Tuning a minibinder against a phage P1-related protein

The target is a phage P1-related protein from Bacillota, or possibly one domain of it.

Target sequence: MQNNCWLPCLEQFNDYAGDWGKYEAVLYEIFKRDFIDTKPNFEDKQVNIRRQPMVNDKEEAFIHITHQDYNKDGERLPDMRRCERIRWVRSFIEKYNCDSSQCSDCDGVKVWEEDKQPKWGGNRIHLLLEEERFMVVIERKNTYFQLVTAFYFEQDHSLRKKIRHYKNSATVIR

Starting minibinder: QLTARYLKYLIEYELEQESSVNVVKNFLKRALSNPGVKFSKKTVKKIQKGIKTGKSVEELKELLKELLEELEEEDDDDDDD

Backbone model:
Amino acid sequence: MQNNCWLPCLEQFNDYAGDWGKYEAVLYEIFKRDFIDTKPNFEDKQVNIRRQPMVNDKEEAFIHITHQDYNKDGERLPDMRRCERIRWVRSFIEKYNCDSSQCSDCDGVKVWEEDKQPKWGGNRIHLLLEEERFMVVIERKNTYFQLVTAFYFEQDHSLRKKIRHYKNSATVIR
Amino acid sequence: QLTARYLKYLIEYELEQESSVNVVKNFLKRALSNPGVKFSKKTVKKIQKGIKTGKSVEELKELLKELLEELEEEDDDDDDD
Repeated sequence: MQNNCWLPCLEQFNDYAGDWGKYEAVLYEIFKRDFIDTKPNFEDKQVNIRRQPMVNDKEEAFIHITHQDYNKDGERLPDMRRCERIRWVRSFIEKYNCDSSQCSDCDGVKVWEEDKQPKWGGNRIHLLLEEERFMVVIERKNTYFQLVTAFYFEQDHSLRKKIRHYKNSATVIR
Repeated sequence: QLTARYLKYLIEYELEQESSVNVVKNFLKRALSNPGVKFSKKTVKKIQKGIKTGKSVEELKELLKELLEELEEEDDDDDDD
């Protein structure tokens, strides 16, 4: 398993003595620091979050990067792989131009833009670190980008599908 | 306050982790005190005794499985379609 030099440490649930409420509160403080109190840039434009609607007193963007999709009962359960990687979301946006030639098995962050699909509000930039199975998605607006979500790919076929999208994309940034 | 499905997910996650005795004990205590789920008196007493006497992660994880089994029995009636 190769080691990526700029990746932040994981935020581990077990460091909070199994207390989900405390863990989620810490995740939210990190989210606020990274996207509300300060904001990253991509292509010299600010990356924002949508402040409304709120879900359980937190922005929906926070829920997207910490929870699974809605299940059939209308509930979003946590995604612990996303929760652990809460610090990675901002880092991917800021550090994707890292010099991967110094890493033995890392090809760097793959970055490409996909044209708007019917359910999207604009084109979407995907930032994928294949070796770590993690992807950040931001959406292009007229003068800024908006954080959409982040994924950890548990299943190989899902990761391979995204690699095919990258390879077939007409708008590869990196 | 956690729902039964939320607590079930966290128990399943914790069963897969390499956790210390203290982490598992604290998780068990929090699961029992969660107002969103009520376990039977028999289960509560069994888990509380196991928290006090348990000396290994394996023993304590068996208690997590007991909670999981009770959560699965309560979930089967209406929510699986």

Every structure here, and every gain or loss in binding, is a computational estimate rather than a measurement.

The first candidate changes the binder's Y to V at position 9, and it should bind much more avidly than the starting design. In the binder's first helix, Y9 lay against the target's P78 and M80 and hydrogen bonded to their backbone. Valine gives up those bonds and rests on the target's L77 and P78. Nearby, binder R5 now reaches target L77 and binder L10 reaches target M80, although binder Y6 loses its hydrogen bond to target W20. A compact hydrophobic side chain probably lets the helix settle better on this nonpolar patch. This candidate becomes the working design.

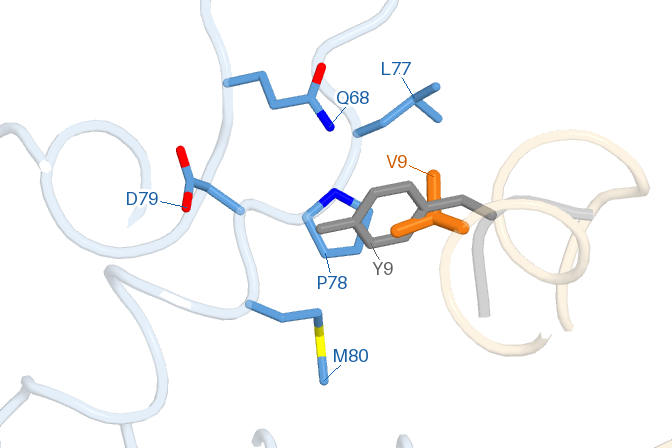
Y to V at position 9 beside target L77, P78 and M80, with the old side chain gray, the new one orange and target residues blue. The close-ups each come from a single predicted structure, whose polar contacts are dashed; the text follows the consensus of the predictions, so the two can differ.

Next come R to L at position 5 and Y to V at position 13. With both introduced, predicted binding is greatly weakened, and the binder has no reliable placement. R5 had formed salt bridges with the target's D73 and E75, while Y13 covered the target's F13 and M80 and hydrogen bonded to its E84. Neither replacement can supply those polar interactions, so either could be responsible.

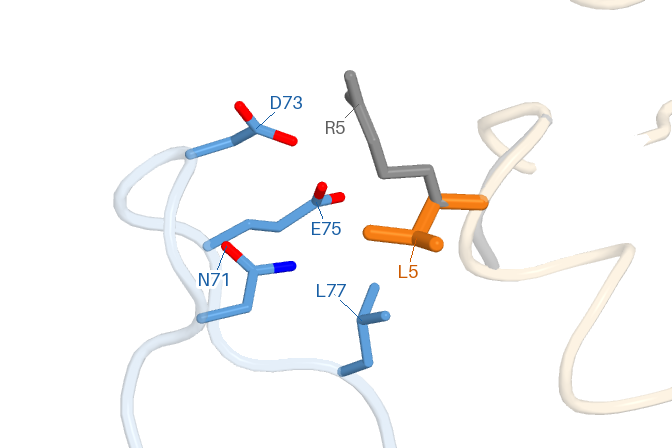
R to L at position 5 near target D73, E75 and L77, overlaid on the earlier pose.

For T to Y at position 3, R to K at position 5 and R to K at position 30, the predicted change in binding is a decrease. The lysines preserve the salt bridges, K5 with target D73 and E75 and K30 with target D19. Y3, in the binder's opening loop, leans on target E75 and L77 but loses threonine's hydrogen bond to E75. Binder Y6 and E14 also slip off target L77 and F13, respectively. Keeping the charges is apparently not enough.

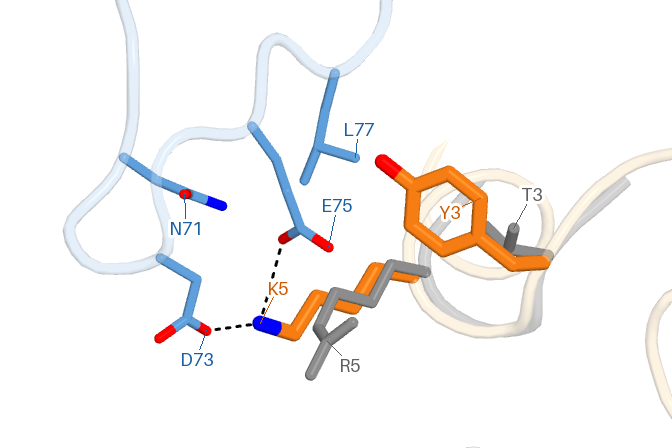
R to K at position 5 and T to Y at position 3, with target D73, E75 and L77.

With V to A at position 9 and F to Y at position 27, binding is expected to fall sharply, and the model cannot settle on a complex. Alanine offers less surface to the target's L77 and P78. Tyrosine adds a hydroxyl where F27, in the second helix, fits against the target's F13 and G18. The two effects cannot be separated.

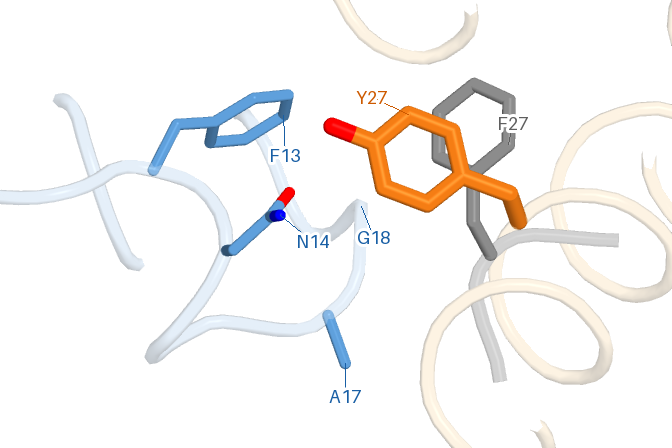
F to Y at position 27, with target F13, N14, A17 and G18.

The binder with V to T at position 23 should bind less avidly than the working design. V23 sits in the second helix against the target's N14, which threonine only grazes, and binder E14 loses its contact with target F13. The two side chains are nearly the same size, so this lone mutation suggests that nonpolar character matters here, even opposite a polar residue.

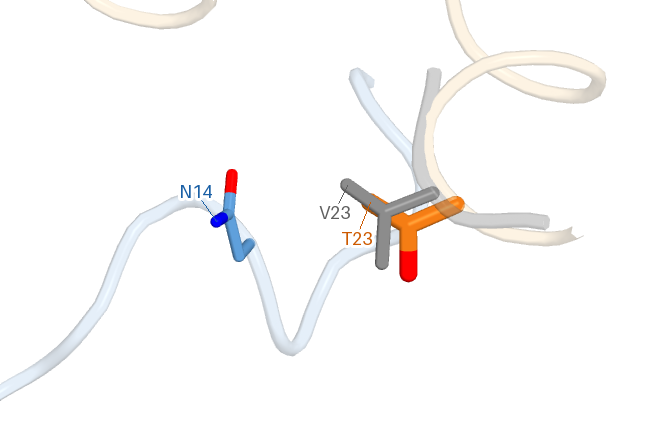
V to T at position 23 beside target N14.

When L to R at position 2 and E to T at position 14 are introduced, predicted binding is weakened. Arginine still lies against the target's W20, but puts a charge where leucine offered only hydrocarbon. The shorter threonine hardly reaches the target's F13. Either could account for the loss.

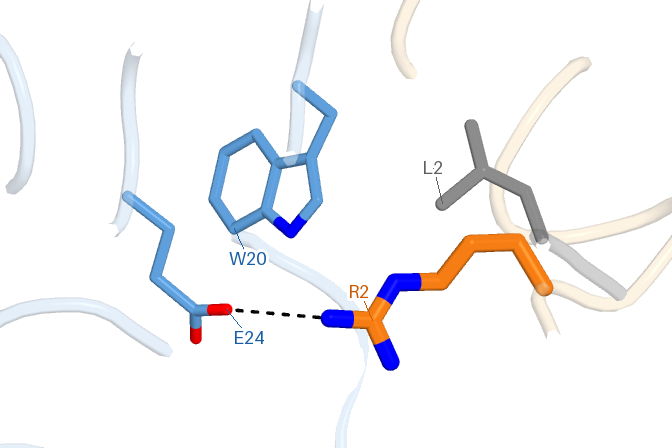
L to R at position 2, with target W20 and E24.

Changing Y to D at position 13 and V to I at position 23 brings a large predicted decrease, with no dependable binding geometry. Aspartate removes the ring that covered the target's F13 and M80 and brings a negative charge near its E84. That seems the likelier culprit, though the bulkier isoleucine could also crowd the target's N14.

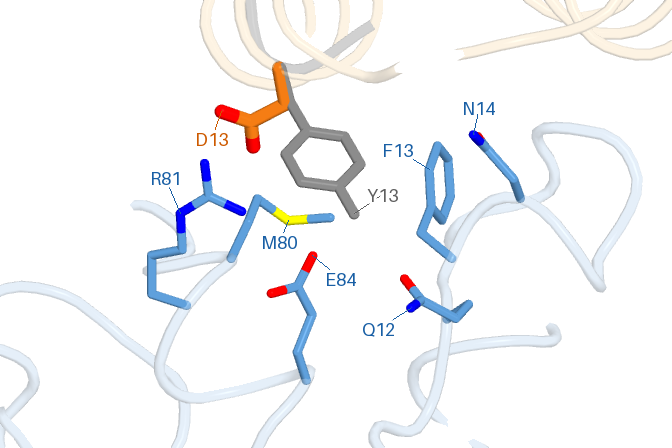
Y to D at position 13 near target F13, M80 and E84, overlaid on the earlier pose.

The next candidate combines L to M at position 2, S to N at position 19 and F to H at position 27, and its binding is expected to drop steeply. Yet M2 still meets target W20, N19 keeps a hydrogen bond to target N14, and H27 stays against target F13 and G18 while adding its own bond to N14. The contacts do not explain the loss, though burying a more polar ring at position 27 may be costly.

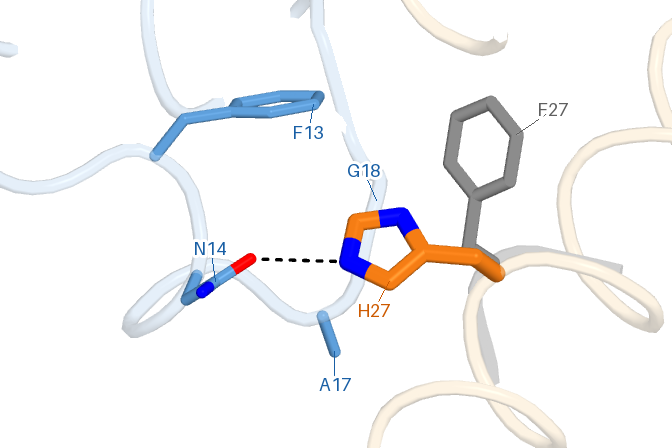
F to H at position 27, with target F13, N14, A17 and G18.

A binder with R to F at position 5 and L to V at position 10 should bind far less avidly, and its position on the target is uncertain. Phenylalanine cannot pair with the target's acidic D73 and E75. Valine may be too short to replace L10, which nestled among the target's F13, W20 and M80.

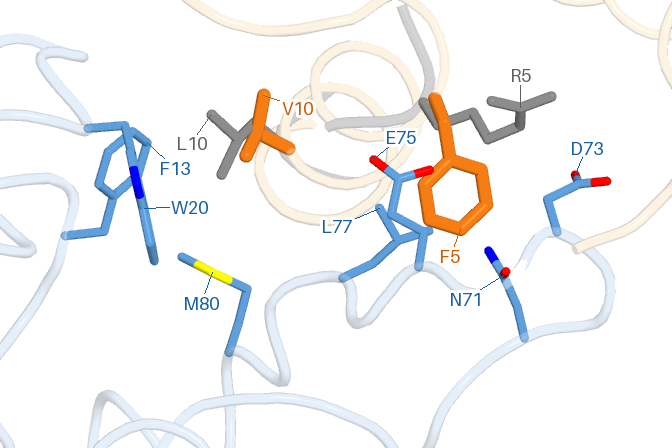
R to F at position 5 and L to V at position 10 near target F13, W20, D73, E75 and M80, overlaid on the earlier pose.

When R to Y at position 5, Y to H at position 6 and L to Q at position 10 go in together, predicted binding is greatly weakened and no convincing complex emerges. The charge at position 5 is gone, and a polar amide replaces a leucine in hydrophobic surroundings. Histidine also alters the ring that touched the target's W20, L77 and P78 and hydrogen bonded to its H67. Any of these could contribute.

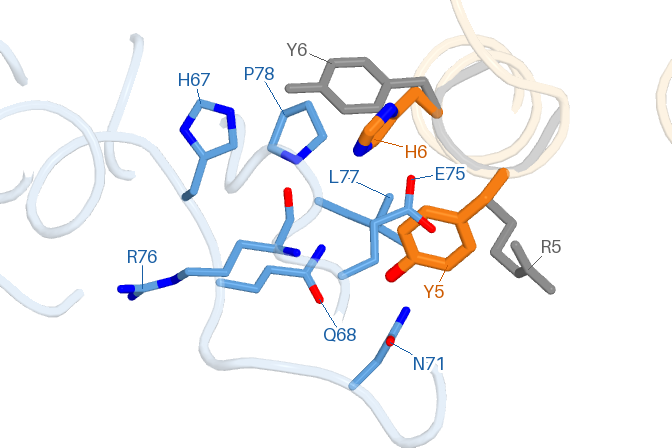
Y to H at position 6 and R to Y at position 5 near target H67, E75, L77 and P78, overlaid on the earlier pose.

For Y to A at position 6 and R to N at position 30, the predicted change is an increase in binding. Of tyrosine's partners on the target, alanine keeps only P78. N30 gives up the salt bridge to target D19 and merely brushes that loop. Binder T3 moves closer against target E75, while binder L10 and E14 lose contact with target F13. These mostly lost contacts do not explain the gain. Removing bulk may ease the fit, but neither mutation can take the credit alone. Both enter the working design.

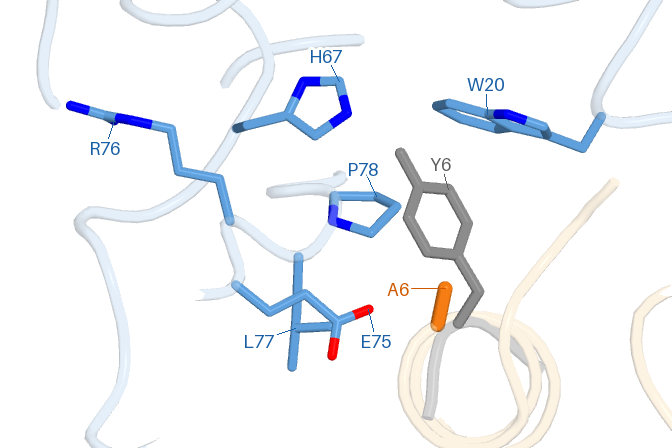
Y to A at position 6, with target W20, H67, L77 and P78.

With E to Q at position 14, Q to E at position 17 and E to Q at position 74, binding is expected to increase. Q14 lies against the target's F13 and hydrogen bonds to its N14, both of which the glutamate only skimmed. E17, in the loop after the first helix, forms a salt bridge with target R81, though it also sits near the like-charged target E84. Q74, in the fourth helix, makes no lasting contact, and binder N26 loses its snug fit against target A17. The new polar pairings plausibly drive the gain, and all three mutations carry forward.

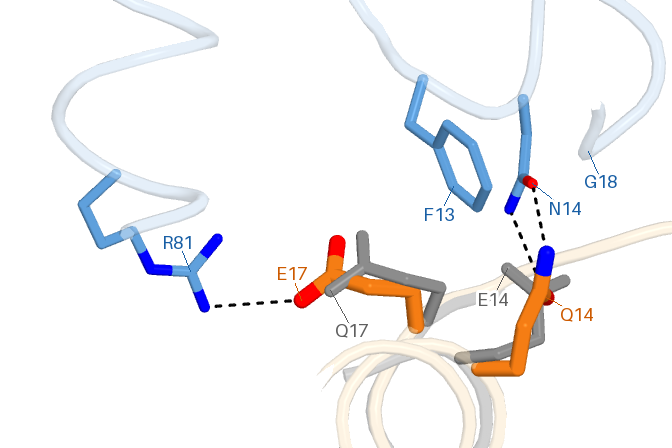
E to Q at position 14 and Q to E at position 17, with target F13, N14 and R81.

The binder with E to P at position 16 and F to Y at position 27 should bind far less avidly than this updated working design, and it finds no trustworthy placement. E16 had only a faint contact with target R81, but proline could distort the end of the first helix. Tyrosine again brings a hydroxyl toward the target's F13 and G18.

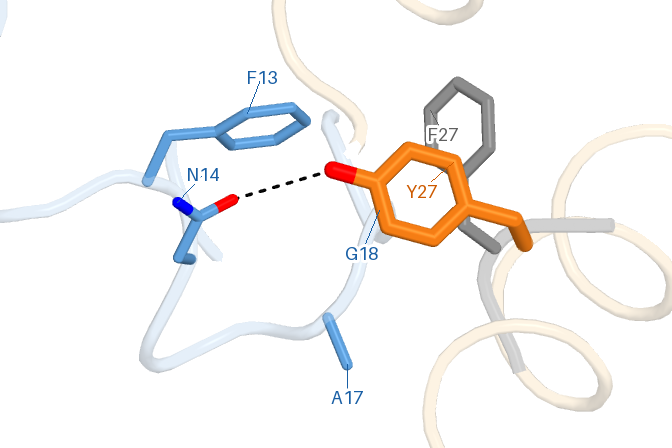
F to Y at position 27, with target F13, N14, A17 and G18.

When V to W at position 9, S to D at position 19 and F to Y at position 27 are introduced, predicted binding is much weaker and the arrangement is unresolved. Tryptophan is probably too large for valine's place against target L77 and P78, and aspartate adds a charge near target N14. Tyrosine at 27 has now accompanied repeated large losses, though never by itself.

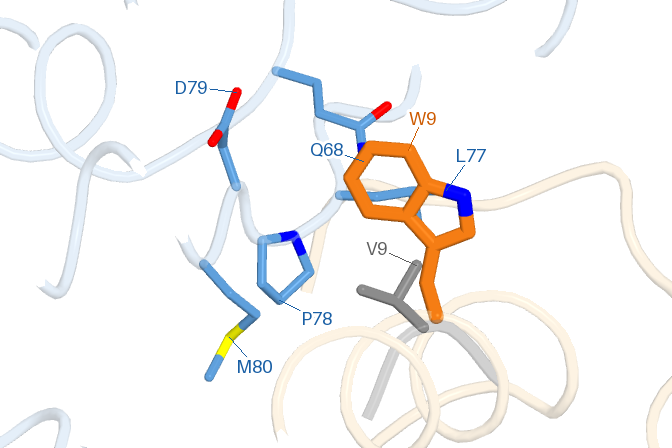
V to W at position 9 near target L77, P78 and M80, overlaid on the earlier pose.

Changing T to Y at position 3, Q to R at position 14 and N to K at position 30 gives a large predicted decrease, again without a credible complex. The mutations remove the threonine that hydrogen bonded to target E75 and the glutamine that bonded to target N14. Lysine might restore a salt bridge to target D19, but any such benefit is evidently too small.

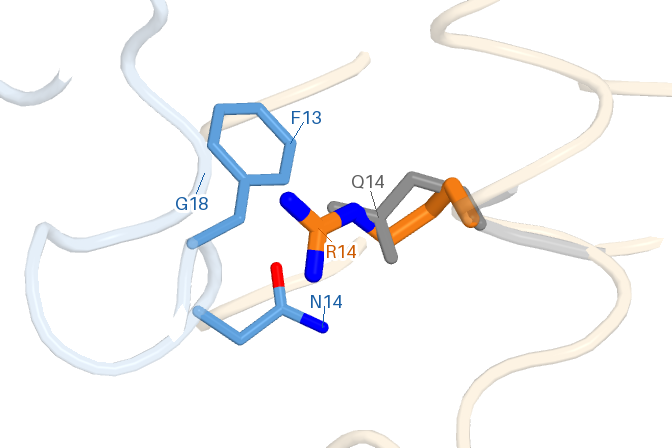
Q to R at position 14 near target F13, N14 and G18, overlaid on the earlier pose.

With L to I at position 10, Q to I at position 14 and E to K at position 18, binding is expected to decrease. I10 keeps target W20 but trades M80 for F13. I14 still touches target F13 but cannot hydrogen bond to N14. New backbone hydrogen bonds link binder K18 to target N14 and binder N30 to target G18, while binder V23 and N26 let go of target A17. The exchange seems unfavorable overall.

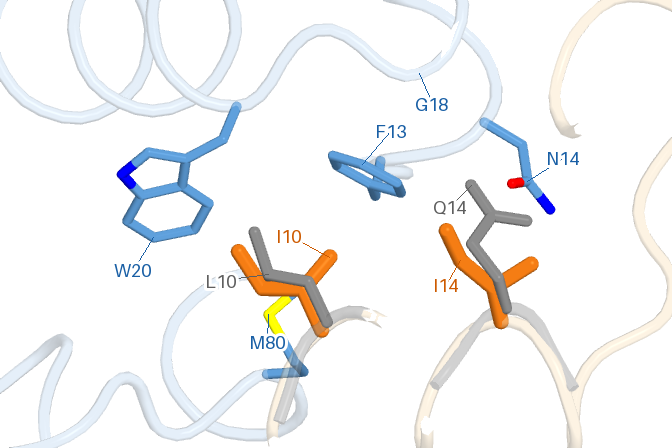
L to I at position 10 and Q to I at position 14, with target F13, N14, W20 and M80.

A binder with R to L at position 5 and E to L at position 16 should bind much less avidly. L5 keeps the contact with target L77 but loses the salt bridge to D73, and L16 has no steady partner. The lost charge pair is the clearest change, although an exposed leucine at 16 may add to the cost.

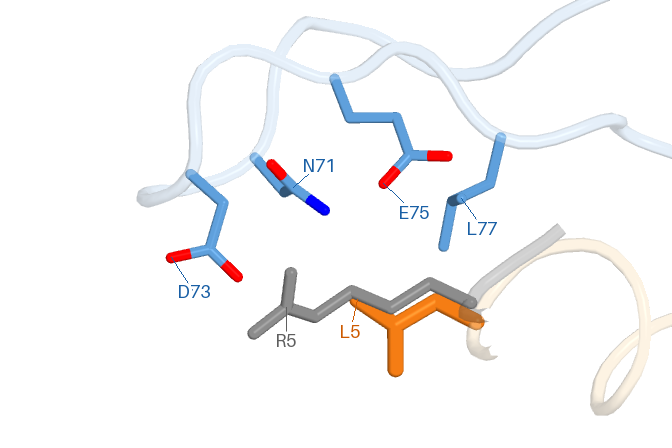
R to L at position 5, with target D73, E75 and L77.

When R to A at position 5 and Q to N at position 14 are introduced, predicted binding is weakened. Alanine also touches target L77 without pairing with D73. Asparagine, a carbon shorter than glutamine, scarcely reaches the target's F13 and N14. Binder E18 gains a backbone hydrogen bond to target N14 and binder N26 settles against target A17, apparently without making up the difference.

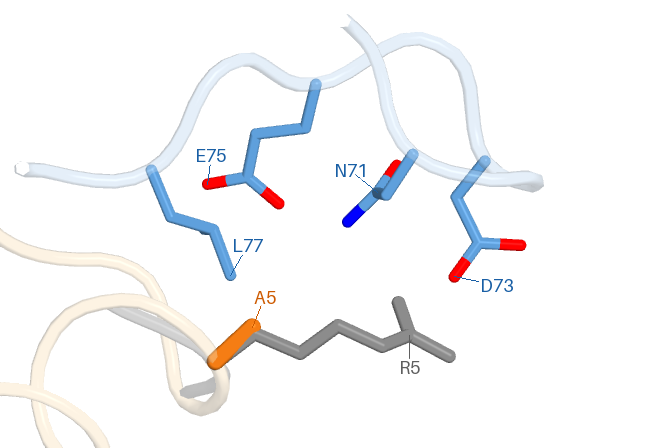
R to A at position 5, with target D73, E75 and L77.

The best design is therefore the working design carrying A6, V9, Q14, E17, N30 and Q74. It is predicted to bind far better than the start, with a confidently modelled interface.

Final sequence: QLTARALKVLIEYQLEEESSVNVVKNFLKNALSNPGVKFSKKTVKKIQKGIKTGKSVEELKELLKELLEELEEQDDDDDDD

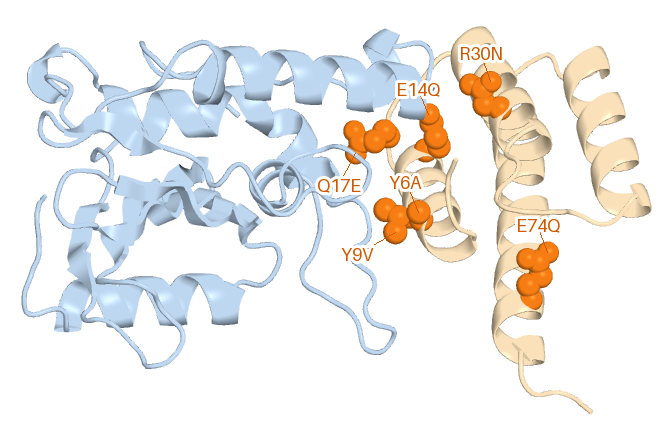
The final complex, with the target pale blue, the binder pale orange and the side chains that differ from the start as orange spheres.

The predictions favor a binder with well-sized nonpolar side chains across the target's F13, W20, L77, P78 and M80. That means valine rather than tyrosine at binder position 9, leucines at 2 and 10, tyrosine at 13 and phenylalanine at 27, with valine at 23 against target N14. Alanine suffices at 6, at least alongside asparagine at 30.

Around that core, they favor binder T3 bonding to target E75, R5 pairing with D73, Y13 bonding to E84, Q14 reaching N14 and E17 pairing with R81. A salt bridge to target D19 appears dispensable. The changes to avoid are replacing R5, shrinking Y13, swapping L10 for a shorter or polar residue, putting a large ring at 9, and adding polarity at 23 or 27. Only positions 9 and 23 were tested with single mutations, so the other preferences are inferences from combined changes.